The target is cysteine desulfurase: MRSNQSGLLGSTVKYAVSDEAKRYTMLDNFFEQTPRGNFQYERVLSPRGHDQSAPKLKISVSKDFSELTINAVTQSGLRKIDLYKKDDRQEAREFAEYVLDDLVEQGVLVKAEA

The starting antibody Fv, numbered sequentially along each chain: VH: QVQLQESGPGLVKPSETLSLTCTVSGFSIYGTNIHWVRQAPGKGLEWLGVIHDWGEAKYNTPFTSRLTISVDTSKNQFSLKLSSVTAADTAVYYCARWRRSAFDHWGQGTLVTVSS VL: EIVLTQSPDFQSVTPKEKVTITCRASQSVFDSLHWYQQKPDQSPKLLIKHASELESGIPSRFSGSGSGTDFTLTINSLEAEDAATYYCQQVAQFPVTFGQGTKLEIK

Modelled complex:
């Protein structure tokens, strides 16, 4: 499969960058540009935003919008987490799904063919 | 038509909390970011922070311990609270609409003076 | 934090002259840079977005160019009403930052 699709580890839902997304679309949704021009998004997976034990959602989009990576990771960013593997991650899983659905609504992402 | 209007007390005593409200109209607040920017008399523009309608906030580094930005969607209001103020916080305070990565509309600004 | 340095800080100008203001970023901001005009006792007004896109309602004598770290605002034939302070702004990364401003005055 092409690297233009990605989803959370353990999820059956895949996403792609929306064909309507522009640089300002990403910046309007709290993405930042890296020195190479790619877009990075990070969000602690807690509704309050400052739980130091919660995983983080990381989203990377290449500068030409051709590549997408979505991961849940530890707060250090060093290890991927499967939010769907254990019941004790239900809160983080639900919040990650909420954030991704909002990014679809805002025209950053689209759900890819299931 | 898009309108933003800042309001709050014009005078605040040192060590107290500066509290401002930005009332918006003419556009949907959902999917829109309102930022706060200030300008000390005779000085340049200083970005303070933003809150997204789903609760994520970003603050400029010098203000992370003193600044809270909030939204009340039922009132179309954005609020700024800056604690422990000093004379260095005297400025005109603006709210501005961020759309397509730029500040396309600004409020009129409100001067806040910090003085005994 | 990305620092924006404008040049010059101040310029006294004659009507009908071409005026050039520069903005240099401490690291690449690509084209995520905007220009604002602020007249005395007024709120800033957006002139140019994304380095070179003229905002609706802004006179065509204003133009912007550049990408990466070096940007230019040009006023092709200055009018008296253009006396103001001009700011560049980067939006590539938080915190959002502004240049220190360039004040233009009429001779």

All structures and effects on binding described here are computed predictions, not measurements.

## Step 1: VL F94V

Q: VL F94, in CDR-L3, rests against target F30 and E32. What does VL F94V do?

A: Predicted affinity falls sharply, and the starting design remains the current lead. No reliable binding pose emerges. Valine is probably too short to replace the ring against target F30.

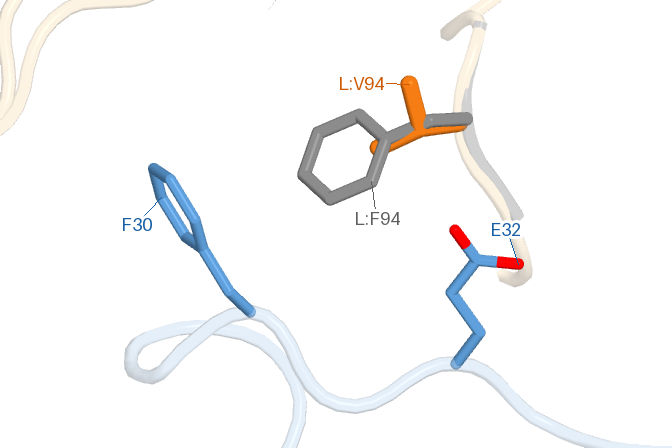
VL F94V overlaid on the earlier pose, with the old side chain gray, the new one orange, and target F30 and E32 blue. In every panel, a dashed line is a polar contact in that particular model; the text goes by what most predictions agree on, which may be fewer bonds.

## Step 2: VH S101Y

Q: VH S101, in CDR-H3, touches target Y24 and L27, and its backbone hydrogen-bonds to target D28. How does VH S101Y fare?

A: It is expected to reduce affinity greatly and is dropped. The complex cannot be modelled with confidence, but tyrosine plausibly overfills the space beside the target helix.

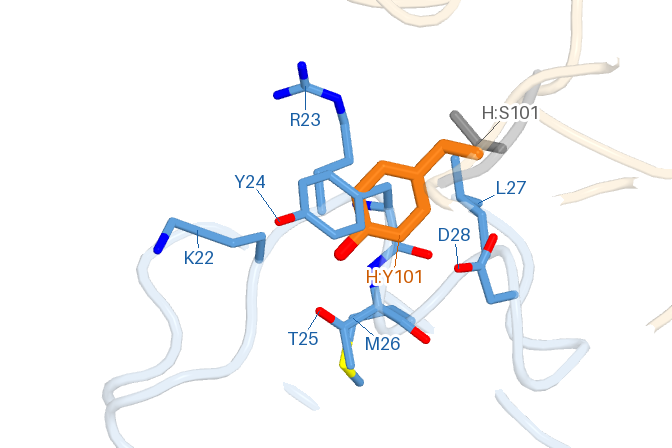
VH S101Y overlaid on the earlier pose, near target Y24, L27 and D28.

## Step 3: CDR-H2, H3 and L3

Q: VH H52 contacts target F30, while VH R100 meets target Y24 and D28. VL A92 and Q93 hydrogen-bond to the backbone of target Q33. What follows from combining VH H52M and R100I with VL A92Y and Q93T?

A: The set is predicted to be very harmful and is discarded. It yields no dependable pose. A bulky tyrosine might disrupt the backbone pairing at target Q33, though no single mutation can be blamed.

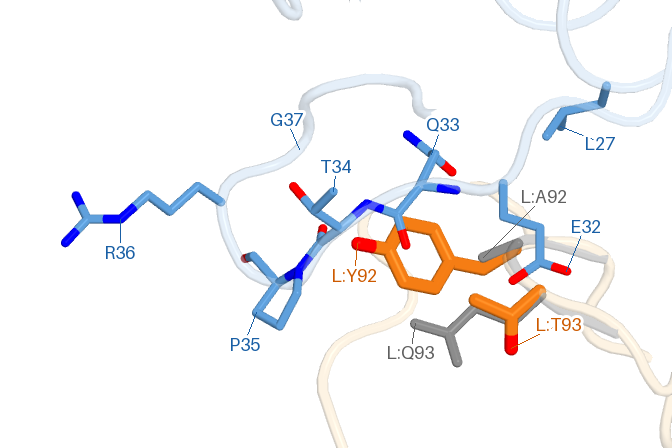
VL A92Y and Q93T overlaid on the earlier pose, beside target L27 and E32 through G37.

## Step 4: CDR-H3 and L1

Q: VH R100 and S101 hold target D28 through their backbones. VL F30 covers target Q33 and P35 through G37, and VL S32 hydrogen-bonds to target Q33. What about VH R100Y and S101D with VL F30Y and S32L?

A: Predicted affinity falls steeply, so the current lead stands. With no trustworthy pose, the cause is uncertain. The new aspartate may repel target D28, and leucine cannot supply serine's side-chain hydrogen bond.

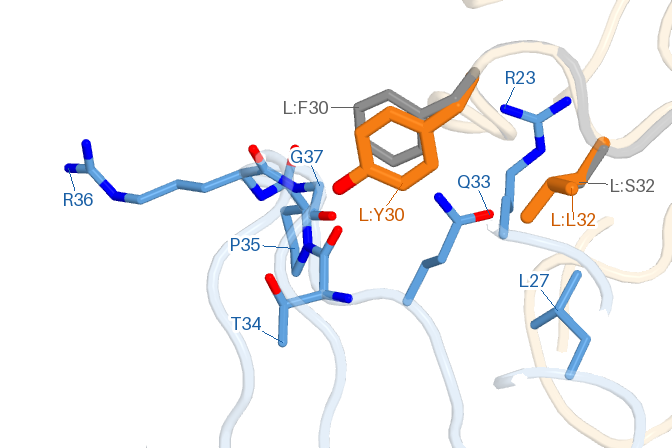
VL F30Y and S32L overlaid on the earlier pose, near target R23, L27 and Q33 through G37.

## Step 5: The VH loops and CDR-L3

Q: VH N33 and W98 hydrogen-bond to target D28, VH H52 touches target F30, and VL A92 pairs with the backbone of target Q33. What happens with VH N33R, H52I and W98Y plus VL A92Y?

A: Together they are expected to reduce affinity severely, and none is kept. The binding mode is unresolved. Arginine and tyrosine may crowd the sites of VH N33 and VL A92, but the effects cannot be separated.

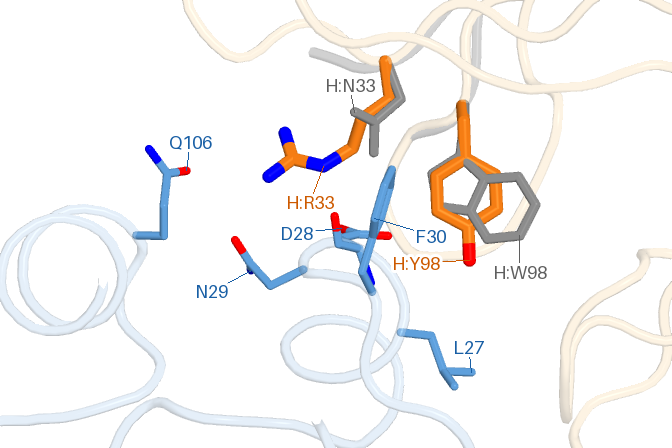
VH N33R and W98Y overlaid on the earlier pose, near target L27, D28 and F30.

## Step 6: VH D53Y

Q: VH D53, in CDR-H2, has no consistent contact with the target. Does VH D53Y matter?

A: Predicted affinity rises strongly, and this variant becomes the current lead. The tyrosine hydrogen-bonds to target D102. Elsewhere, VH W98 gains contact with target L27, and VL F30 with target K63. A long, neutral hydrogen-bond donor probably suits the acidic helix around target D102 better than another negative charge.

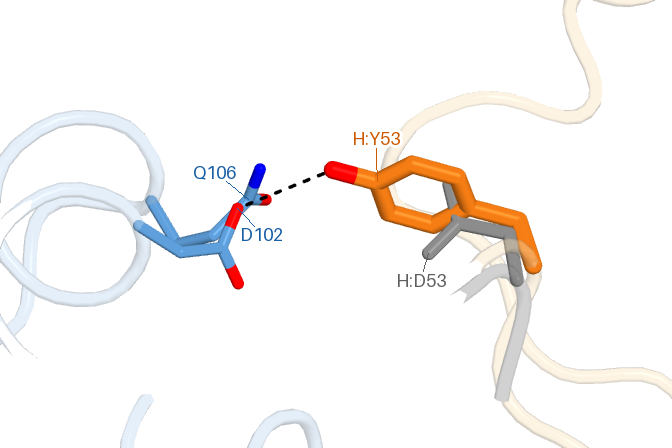
VH D53Y with target D102 and Q106.

## Step 7: VL A92V

Q: VL A92, in CDR-L3, bonds backbone to backbone with target Q33. What is the effect of VL A92V?

A: It is predicted to be harmful, so alanine stays. Valine keeps the bond and leans on target Q33, but VL F30 loses target P35 and K63, and VH W98 loses target L27. The extra bulk may displace neighbouring loops.

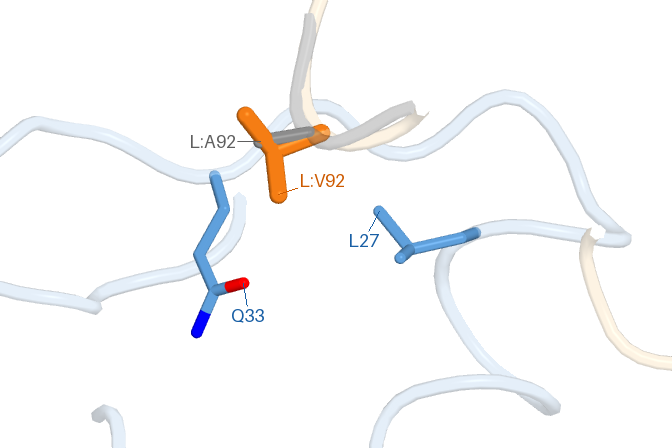
VL A92V with target L27 and Q33.

## Step 8: VL F94P

Q: In the current lead, VL F94 lies against target F30 and E32, with a backbone hydrogen bond to the latter. How does VL F94P compare?

A: Predicted affinity falls far, and phenylalanine is retained. No convincing pose is found. Like valine, proline lacks the aromatic ring, a likely shared cause, and it also has no backbone NH to donate.

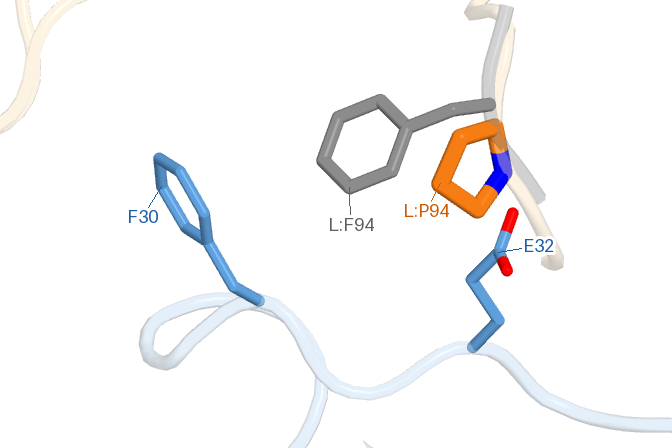
VL F94P overlaid on the earlier pose, beside target F30 and E32.

## Step 9: VH R100N

Q: VH R100, in CDR-H3, lies against target Y24 and bonds through its backbone to target D28. What does VH R100N change?

A: The mutation is expected to reduce affinity and is set aside. Asparagine preserves these contacts, although VL F30 loses target K63. A shorter side chain may cover the target Y24 ring less well.

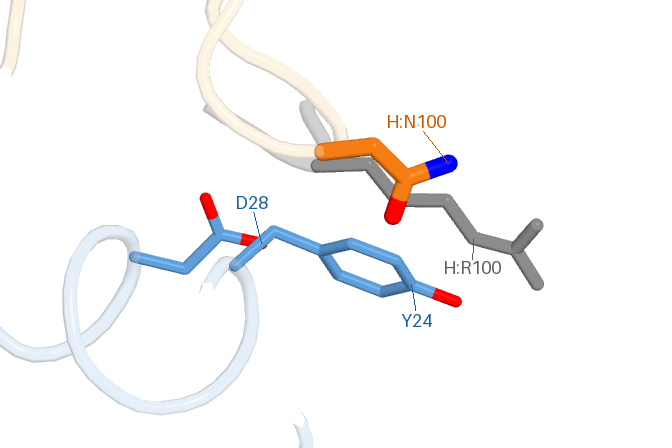
VH R100N with target Y24 and D28.

## Step 10: VH R100K

Q: VH R100K puts another positive residue where arginine meets target Y24 and D28. What is the result?

A: Predicted affinity falls, so arginine remains. The local contacts persist, but VL H50 parts from target Y24 and VL F30 from target K63. Charge alone seems insufficient. Arginine's flat guanidinium group may suit the ring better, though the contacts do not establish this.

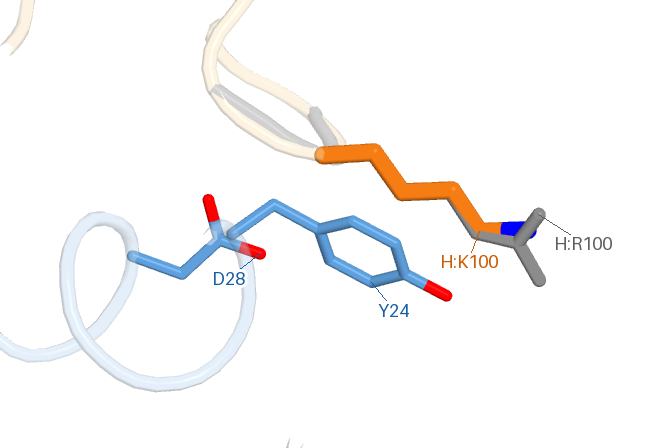
VH R100K with target Y24 and D28.

## Step 11: VH W98Q

Q: VH W98, in CDR-H3, presses against target L27 and D28 and hydrogen-bonds to the latter. How does VH W98Q fare?

A: It is expected to enhance affinity and joins VH D53Y in the current lead. Glutamine only grazes target D28, and VH S101 loses target L27, so the contacts do not explain the gain. A smaller polar residue may simply fit more easily beside the aspartate.

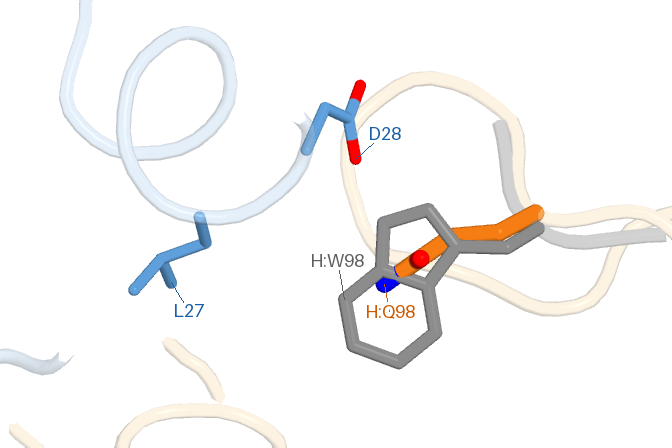
VH W98Q with target L27 and D28.

## Step 12: VH E56F

Q: VH E56, in CDR-H2, touches target F30, hydrogen-bonds to target Y41 and forms a salt bridge with target R43. What does VH E56F do?

A: It is predicted to be harmless but no real help, and is not adopted. Phenylalanine sits against target F30 and R43 without the polar bonds, while VH Q98 gains hydrogen bonds to target D28 and the target L27 backbone. The gains and losses may cancel.

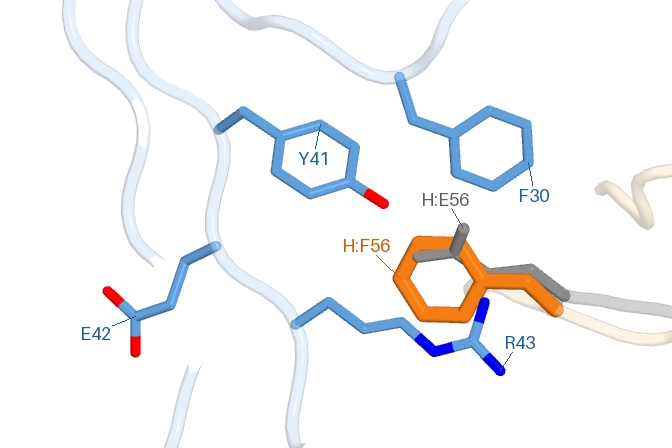
VH E56F with target F30, Y41 and R43.

## Step 13: The VH loops and VL F94

Q: VH N33 bonds to the backbone of target D28. VH W54 contacts target R43, F95, Y98, V99 and D102. VH S101 meets target Y24 and D28, and VL F94 meets target F30 and E32. What comes of VH N33S, W54Y and S101T with VL F94M?

A: Predicted affinity falls substantially, leaving the current lead unchanged. VH S33 loses the hydrogen bond, VH Y54 reaches only target Y98 and D102, and VL M94 keeps its backbone bond but no longer rests on target E32. These losses probably outweigh gains such as VH T101 touching target L27, though individual shares are unknown.

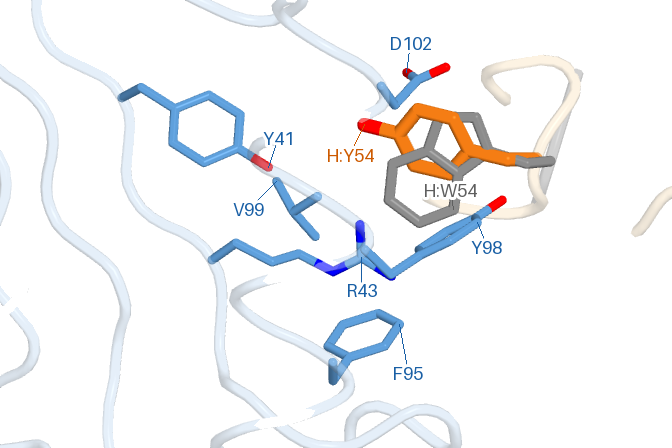
VH W54Y with target R43, F95, Y98, V99 and D102.

## Step 14: CDR-H1 and H2

Q: VH Y30 touches target E105, and VH H52 touches target F30. VH W54 spans target R43 and the helix around Y98, while VH E56 bonds to target Y41 and R43. What happens with VH Y30K, H52S, W54D and E56Q?

A: The combination is predicted to be helpful and becomes the current lead. VH K30 forms a salt bridge with target E105. VH D54 forms another with target R43 and hydrogen-bonds to target Y98, despite sitting near the like charge of target D102.

VH S52 and Q56 still touch target F30, although VH Q56 loses glutamate's polar bonds. VH Q98 now hydrogen-bonds to target L27 and D28, and VH S101 regains target L27. Better charge matching is a plausible reason, but no mutation is tested alone.

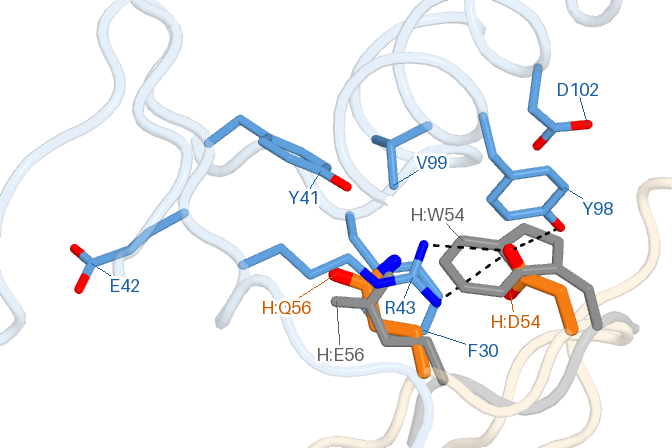
VH W54D and E56Q with target F30, R43, Y98 and D102.

## Step 15: CDR-H3 and L1 again

Q: VH R100 and S101 engage target Y24 and D28. VL F30 covers target R23, Q33, P35 and G37, while VL S32 just brushes target R23 and L27. How do VH R100G and S101K with VL F30Y and S32T fare?

A: They are expected to reduce affinity greatly and are dropped. VH G100 loses target Y24, and VH K101 makes only glancing contact, without its backbone bond. VL Y30 adds hydrogen bonds to the target backbone at P35 through G37, and VL T32 bonds to target R23. The CDR-H3 losses probably dominate, though they are not isolated.

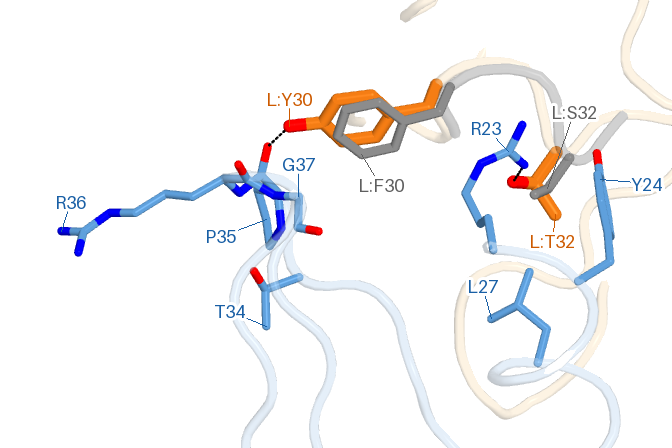
VL F30Y and S32T with target R23, L27 and P35 through G37.

## What the predictions favor

The best design comes from step 14 and carries VH Y30K, H52S, D53Y, W54D, E56Q and W98Q, with VL unchanged. Its predicted affinity is far above that of the start.

Its sequence is: VH: QVQLQESGPGLVKPSETLSLTCTVSGFSIKGTNIHWVRQAPGKGLEWLGVISYDGQAKYNTPFTSRLTISVDTSKNQFSLKLSSVTAADTAVYYCARQRRSAFDHWGQGTLVTVSS VL: EIVLTQSPDFQSVTPKEKVTITCRASQSVFDSLHWYQQKPDQSPKLLIKHASELESGIPSRFSGSGSGTDFTLTINSLEAEDAATYYCQQVAQFPVTFGQGTKLEIK

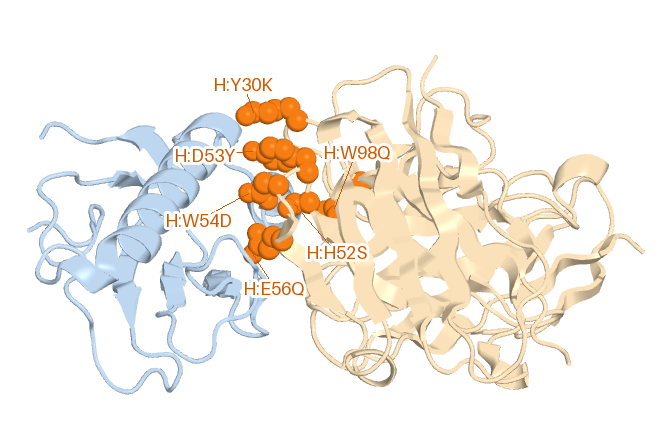
The final complex, with the target pale blue, the binder pale orange and the mutated side chains as orange spheres.

Around target Y24, L27 and D28, the predictions favor arginine at VH 100 and a small serine at VH 101, both bonding through their backbones, supported by polar VH N33 and Q98. Along target F30 to Q33, they favor an aromatic ring at VL 94 and a small alanine at VL 92. VL F30 covers the adjoining target loop, and VL D31 pairs with target R23.

The clearest single predicted gain is tyrosine at VH 53, reaching target D102. A positive VH 30 facing target E105 and a negative VH 54 facing target R43 are favored as part of a group, while VH 56 appears tolerant.

The predictions argue against adding bulk at VH 101 or VL 92, replacing VH R100 even with lysine, or removing the ring of VL F94.